Designing a nanobody against a Streptomyces helicase-associated domain-containing protein

The surface this nanobody covers is mostly helical, with leucines and alanines lying beside polar glutamines. It belongs to a helicase-associated domain-containing protein from Streptomyces, and the sequence shown may be a single domain of that protein. All structures and binding effects here are computational predictions, with no experimental measurement behind them.

Target sequence: MKGSGPFLRGLAALQQYAQREGHVRVPRQWTEHLPTASTGAAGAAEGGGDVSAVRLGVWLSNTRQRRENLTGEQRQALAALGVDWAA

Starting nanobody: QVQLVESGGGLVQPGGSLRLSCAASGFVFFVADMYWVRQAPGKGPEWLSHMQGVTGYTKYTDSVKGRFTISRDNAKNTLYLQMNSLKPDDTAVYYCVAQIIARGLRYYWGQGTQVTVSS

The predicted pose of the binder on its target:
């Protein structure tokens, strides 16, 4: 998927939230914690353990505000996770 | 109409290799959690491997770790299981399984493909 690490990181956090909660109504101030990336040899987060924090509520709000900049693939991914405005 | 169609099973000698494929349709493939599950006669299902959707993180049960590799080709909507160093105990029906969030978090199963490792 083009458009990079930040989008895919937000999308991964959203997937994790949706799997746990059964919906994607993320509170604006919600922070979601991701497990370690599989590429430890690539020098992902070294300090403080392997959990990454994503400000998911803000990320989703910003993504909605900028939705005209999303690729078709990015929109399809969001819709597949249950994001109504991406459909 | 979620569809998962496994292929690549067959008869193989101990120590041999097979690559299983699972053609997926009816859902957005790369965001789905995908699994390989096998069931030998008279035994319960064994969940062998998991590939997490967006991240692609993989996990394996101890019985296949180091011998089996799950992978995918998102452009072809296809999941793979590379099986090396096969043993008679690997004889089973192998299933591709998907969990799709937008479909109520239920598991969807393929028809299965038979793998027979003859000693």
């Amino acid at each position: 998927m083009k458009g990079s690490g930040p989008f895919l990181r937000g999308l991964a956090a959203l997937q994790q939230y949706a799997q746990r909660e059964g919906h994607v109504r993320v509170p604006r101030q919600w922070t979601e914690h991701l497990p370690t990336a599989s590429t430890g040899a690539a020098g992902a987060a070294e300090g403080g353990g392997d959990v990454s924090a994503v400000r998911l509520g803000v990320w989703l709000s910003n993504t909605r505000q900028r939705r005209e900049n999303l690729t078709g693939e990015q929109r399809q991914a969001l819709a597949a996770l249950g994001v109504d405005w991406a459909a | 109409q979620v569809q998962l169609v496994e292929s690549g099973g067959g008869l193989v000698q101990p120590g041999g290799s097979l690559r299983l494929s699972c053609a997926a349709s009816g859902f957005v493939f790369f965001v789905a959690d995908m699994y390989w599950v096998r069931q030998a006669p008279g035994k319960g299902p064994e969940w062998l491997s998991h590939m997490q959707g967006v991240t692609g993180y993989t996990k394996y049960t101890d019985s296949v770790k180091g011998r089996f590799t799950i992978s995918r080709d998102n452009a072809k909507n296809t999941l793979y299981l590379q099986m090396n160093s096969l043993k008679p105990d690997d004889t089973a029906v192998y299933y591709c399984v998907a969990q799709i969030i937008a479909r109520g978090l239920r598991y969807y199963w393929g028809q299965g493909t038979q793998v027979t490792v003859s000693s």

Residues are numbered sequentially along each chain, without an antibody numbering scheme. Every change is in one of the nanobody's binding loops, CDR1, CDR2 or CDR3. Each candidate is built from and compared with the reference, the best design so far, which at first is the starting nanobody.

1. Problem: V54 in CDR2 rests against target L11, A12 and Q15, and its backbone hydrogen-bonds to Q15. What is the predicted effect on binding of V to R at position 54? Solution: Negative. The candidate has no reliable docking arrangement, and V54 stays. A long, charged side chain probably suits this close, partly nonpolar contact poorly.

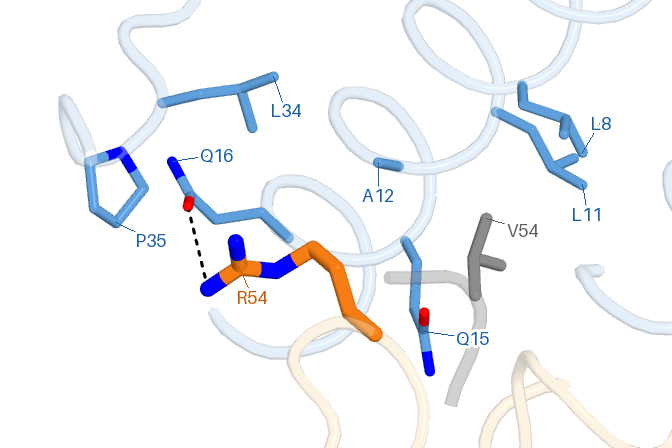
V to R at position 54 near target L11, A12 and Q15, with the old side chain gray, the new one orange and target residues blue. Dashes in these pictures mark polar contacts in a single prediction; the description keeps to bonds found in a majority of the models.

2. Problem: F30 in CDR1 lies against target M1, L11 and A77. Does F to W at position 30 enhance predicted affinity over the reference? Solution: Yes, and this candidate becomes the reference. W30 keeps L11 and A77 and reaches L8 in place of M1. The broader ring likely covers the hydrophobic patch more fully.

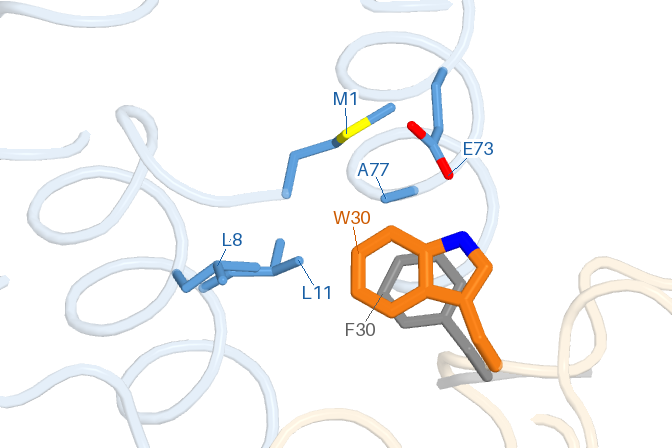
F to W at position 30, with target M1, L8, L11, E73 and A77.

3. Problem: V31 in CDR1 contacts target A77, and its backbone hydrogen-bonds to Q15. Is modelled binding worse or better with V to R at position 31? Solution: Far worse, so the change is dropped. The model cannot place the nanobody with confidence. Arginine may bring too much length and charge to a spot next to alanine.

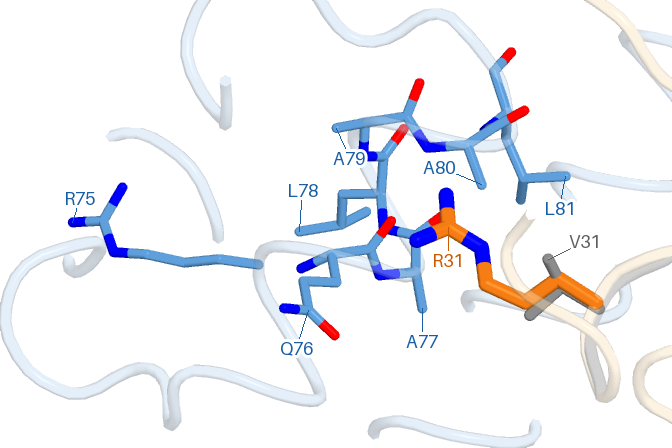
V to R at position 31, overlaid on the earlier design's pose, with target A77, A80 and L81.

4. Problem: V31 still sits against target A77, with its backbone bonded to Q15. How does V to S at position 31 affect computed binding? Solution: Very negatively, and valine remains. Again no dependable pose emerges. Serine is small, so bulk cannot explain both results; the site probably needs valine's nonpolar surface.

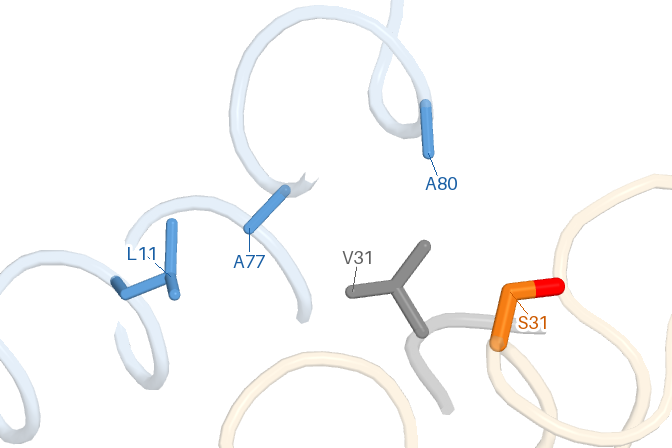
V to S at position 31, with target L11, A77 and A80.

5. Problem: Consider the same valine, touching target A77 and Q15. Does V to K at position 31 raise expected affinity? Solution: No, it is greatly diminished, and the reference stands. The docking is uncertain here too. All the replacements so far are polar or charged, which supports the inference that this position should stay hydrophobic.

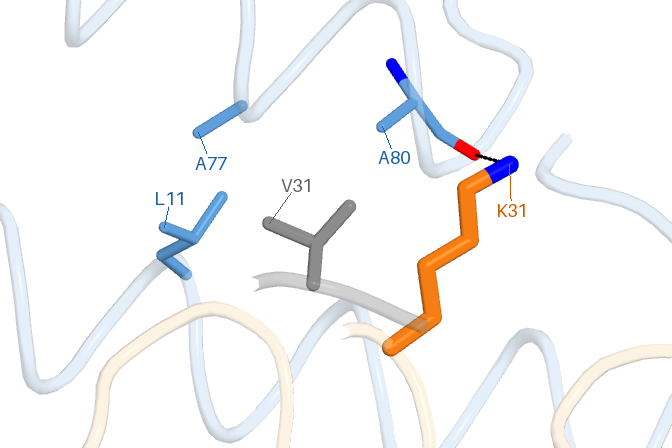
V to K at position 31, with target L11, A77 and A80.

6. Problem: V28 in CDR1 leans on target Q76 and A80. Is predicted binding worse or better with V to S at position 28? Solution: Much worse, and V28 is kept. No convincing complex forms in the model. Trading a branched hydrocarbon for a small polar group likely removes useful packing against the helix.

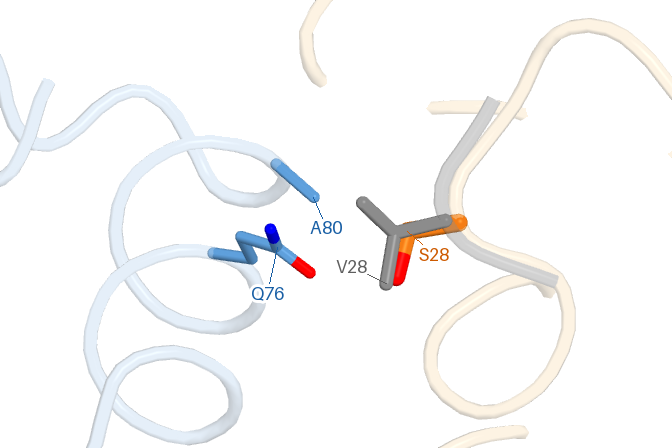
V to S at position 28, with target Q76 and A80.

7. Problem: Q99 in CDR3 only grazes target Q19. What does Q to Y at position 99 do to modelled binding? Solution: The effect is about neutral, and the change is not adopted. Y99 also just brushes Q19, while binder L105 gains contact with target G22. The ring seems to find little extra surface to cover.

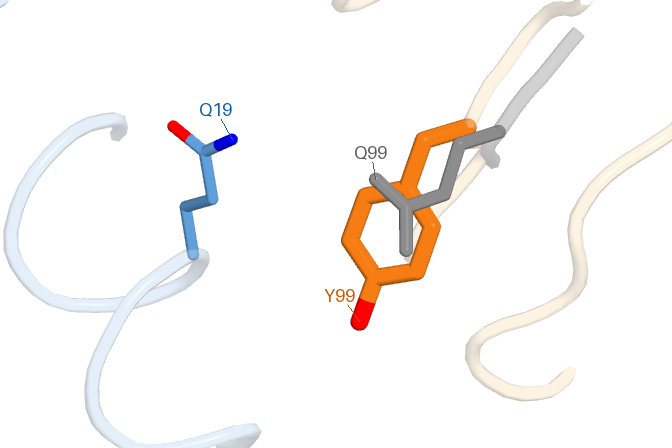
Q to Y at position 99, with target Q19.

8. Problem: V54 meets target L11, A12 and Q15, with a backbone hydrogen bond to Q15. Does V to K at position 54 enhance computed affinity? Solution: No, it falls sharply, so valine stays. The nanobody's placement becomes unreliable. Like arginine, lysine is probably too long and too polar for this site.

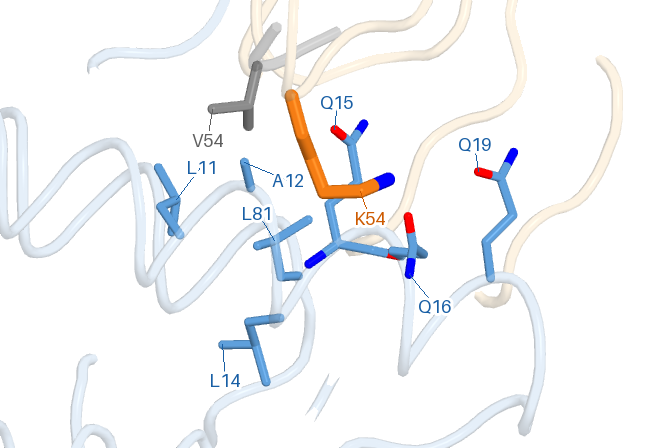
V to K at position 54, overlaid on the earlier design's pose, with target L11, A12, Q15 and Q16.

9. Problem: D33 in CDR1 hydrogen-bonds to target Q15 and Q19. Is binding expected to be worse or better with D to N at position 33? Solution: Better, and this is the new reference. N33 bonds to the same glutamines, so the contacts alone do not explain the gain. A neutral amide can both donate and accept hydrogen bonds, and may cost less to bury than a carboxylate.

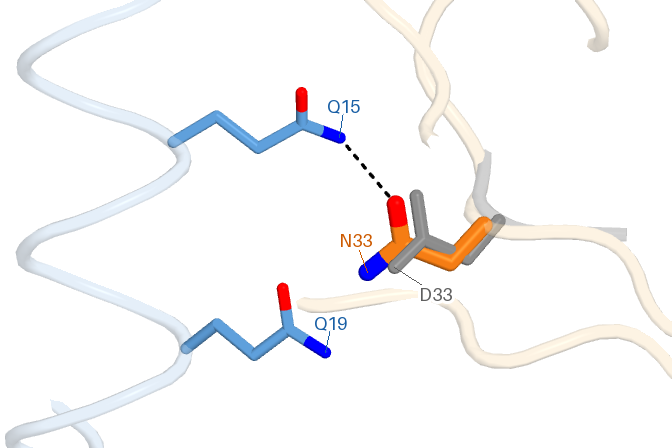
D to N at position 33, with target Q15 and Q19.

10. Problem: V54 remains against target L11, A12 and Q15, its backbone bonded to Q15. What is the predicted effect of V to L at position 54? Solution: Strongly negative, and the change is discarded. The model finds no trustworthy pose. Leucine is nonpolar, so charge cannot be the whole story at this position. Every replacement tried is longer than valine, which suggests a tight limit on space.

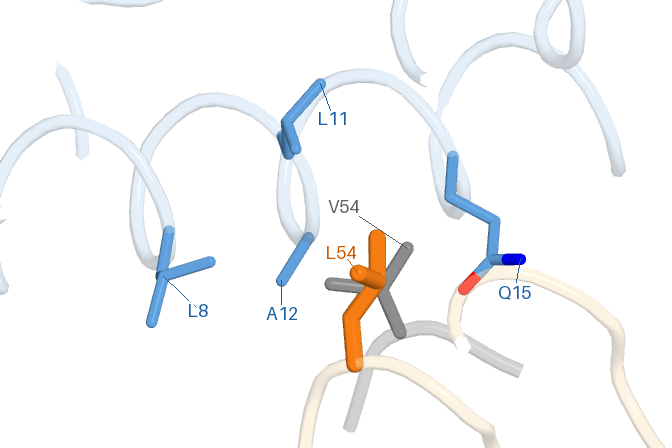
V to L at position 54, with target L8, L11, A12 and Q15.

11. Problem: Q52 in CDR2 makes only glancing contact with target Q15 and Q19. Does Q to R at position 52 enhance modelled affinity? Solution: Yes, and the candidate takes over as the reference. R52 hydrogen-bonds to Q15 and Q19, and binder A102 gains contact with target L81, although the backbones of binder V31 and V54 lose their bonds to Q15. Arginine's reach and hydrogen-bond donors plausibly suit these glutamines.

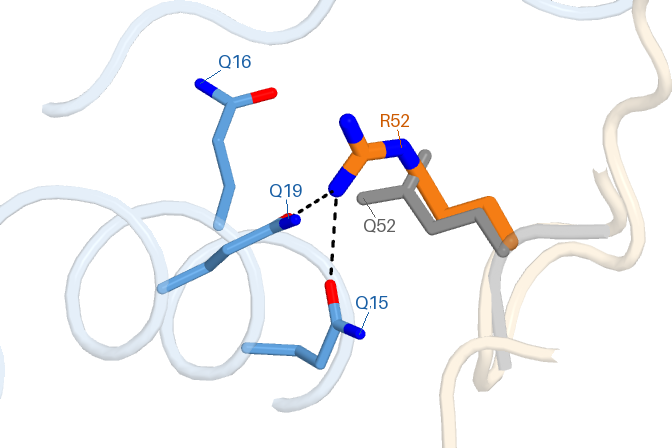
Q to R at position 52, with target Q15, Q16 and Q19.

12. Problem: Y57 in CDR2 lies over target G40. Is computed binding worse or better with Y to S at position 57? Solution: Worse, so Y57 is retained. S57 makes no lasting contact with the target. Binder V31 regains its backbone bond to Q15 and binder L105 meets target G22, but these apparently do not make up for the missing ring.

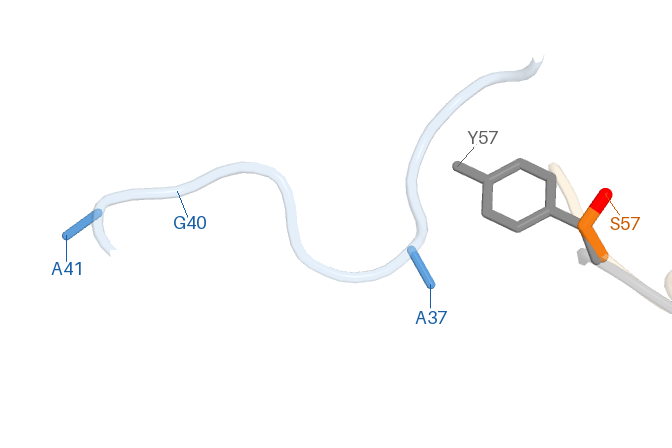
Y to S at position 57, with target A37, G40 and A41.

13. Problem: L105 in CDR3 skims target A18, Q19 and G22. How does L to T at position 105 affect predicted binding? Solution: It is roughly neutral, and the reference stays. T105 has no persistent target contact. Binder V31 recovers its backbone bond to Q15, while binder W30 loses a contact with target M1. Leucine's light touch probably contributes little in this design.

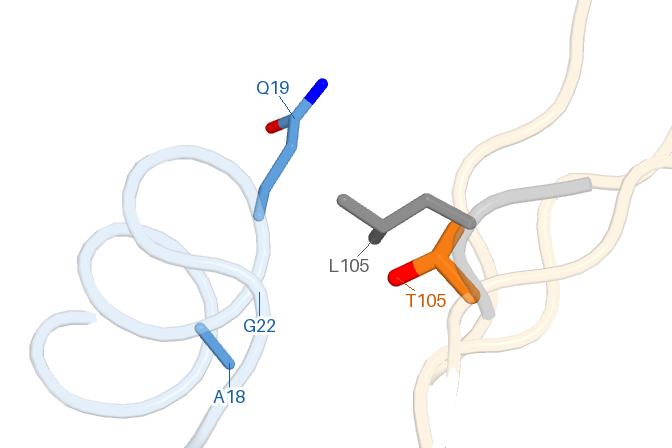
L to T at position 105, with target A18, Q19 and G22.

14. Problem: V28 in CDR1 now rests on target A80. Does V to Y at position 28 raise expected affinity? Solution: No, it is much diminished, and valine stays. Y28 spreads across Q76, A77 and A80, but binder A102 loses target L81. The large ring may nudge the nanobody out of its fit. Together with the serine result, this suggests a need for a compact nonpolar side chain.

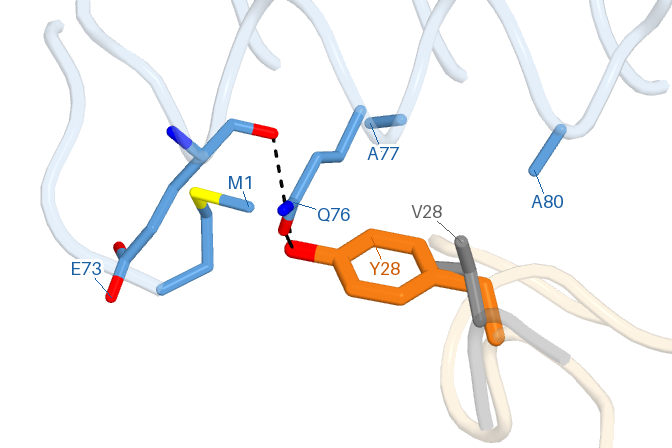
V to Y at position 28, with target Q76, A77 and A80.

15. Problem: A32 in CDR1 has no steady contact with the target. Is modelled binding worse or better with A to Q at position 32? Solution: Better, making this the reference. Q32 hydrogen-bonds to the backbone of target A80, and binder L105 meets target G22. Binder A102 gives up its backbone bond to A80 and its packing against A80 and L81. Glutamine likely has the length to reach a backbone group that alanine cannot, and the exchange appears worthwhile.

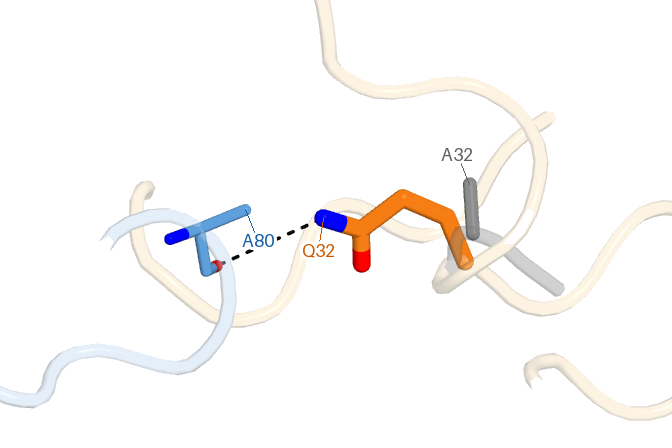
A to Q at position 32, with target A80.

16. Problem: N33 in CDR1 hydrogen-bonds to target Q15 and Q19. What is the computed effect on binding of N to Y at position 33? Solution: Negative, and N33 is kept. Y33 presses against the glutamines without hydrogen-bonding to them, while binder R52 gains a bond to target Q16. A bulky ring seems a poor substitute for a small polar partner.

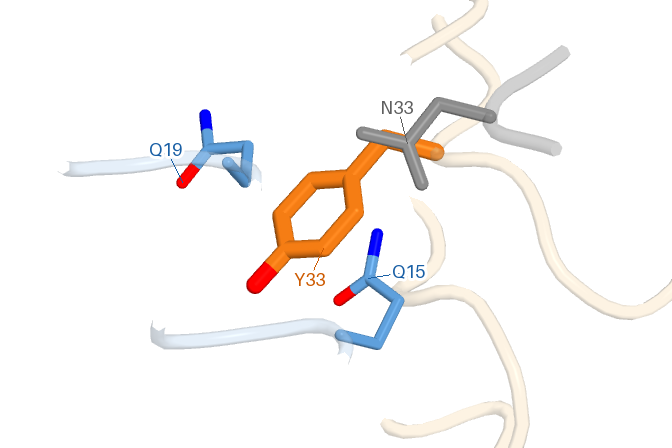
N to Y at position 33, with target Q15 and Q19.

17. Problem: G53 in CDR2 is in faint contact with target Q15. Does G to P at position 53 enhance predicted affinity? Solution: No, it drops steeply, and glycine remains. P53 sits against Q15 and binder R52 bonds to target Q16, but binder N33 loses its hydrogen bond to Q15 and binder V54 its packing there. The rigid proline probably reshapes the loop or crowds its neighbors away from Q15.

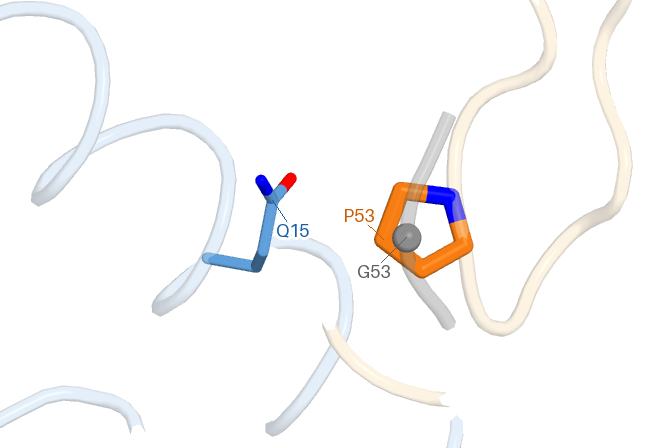
G to P at position 53, with target Q15.

18. Problem: W30 in CDR1 covers target K2, L8, L11 and A77. Is binding expected to be worse or better with W to S at position 30? Solution: Worse, so tryptophan stays. S30 keeps no steady hold on the target, though binder R52 bonds to target Q16. As with the earlier gain over phenylalanine, broad coverage of this patch appears to matter.

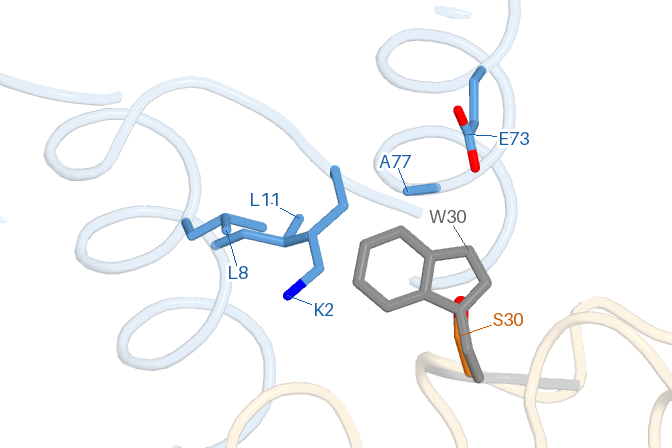
W to S at position 30, with target K2, L8, L11, E73 and A77.

19. Problem: N33 still hydrogen-bonds to target Q15 and Q19. What is the predicted effect of N to H at position 33? Solution: Negative, and the reference is unchanged. H33 keeps those bonds and also leans on Q19. Binder R52 bonds to target Q16 and touches P35, and binder Y57 meets target T36. These contacts do not explain the decline, though the tyrosine result also hints that a ring fits less well than asparagine.

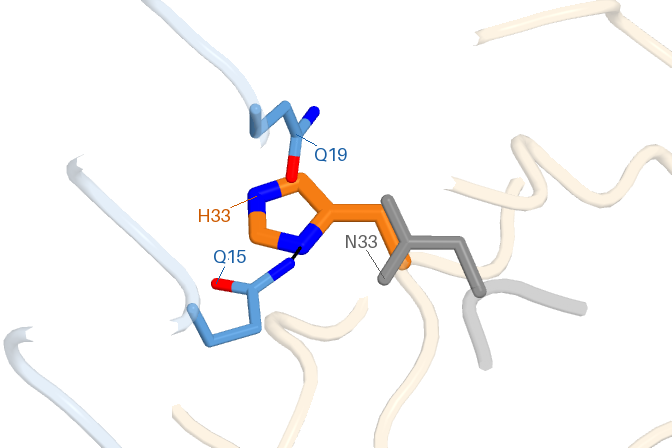
N to H at position 33, with target Q15 and Q19.

The best design overall is candidate 15, which carries F to W at position 30, A to Q at position 32, D to N at position 33 and Q to R at position 52. Its interface is modelled with confidence, and it is predicted to bind far better than the starting nanobody.

Final nanobody: QVQLVESGGGLVQPGGSLRLSCAASGFVFWVQNMYWVRQAPGKGPEWLSHMRGVTGYTKYTDSVKGRFTISRDNAKNTLYLQMNSLKPDDTAVYYCVAQIIARGLRYYWGQGTQVTVSS

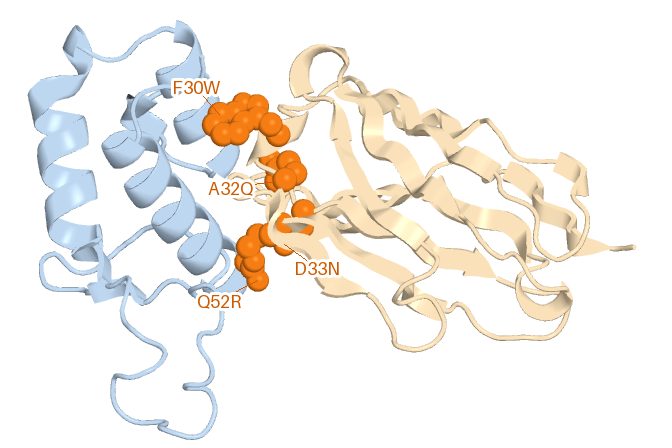
The whole final complex, with the target pale blue, the binder pale orange and the side chains that differ from the start as orange spheres.

On the target's nonpolar surface, the predictions favor a large aromatic at binder position 30, over L8, L11 and A77, and compact valines at 28, 31 and 54. These meet, respectively, target A80, the A77 and L81 pair, and the patch of L11, A12 and Q15. Binder I101 lies against target Q15, A18, Q19 and L81, but its importance is untested.

For polar contacts, they favor neutral amides: N33 facing target Q15 and Q19, and Q32 reaching the backbone of target A80. Arginine is preferred to glutamine at 52, although its hydrogen bonds are not among the final model's steady contacts. G53 and Y57 are worth keeping, while positions 99 and 105 tolerate the changes tried.

The predictions argue against polar replacements for the valines, longer side chains at 54, rings at 28 or 33, proline at 53 and serine at 30 or 57. Added contacts are expected to help only when the surrounding fit survives.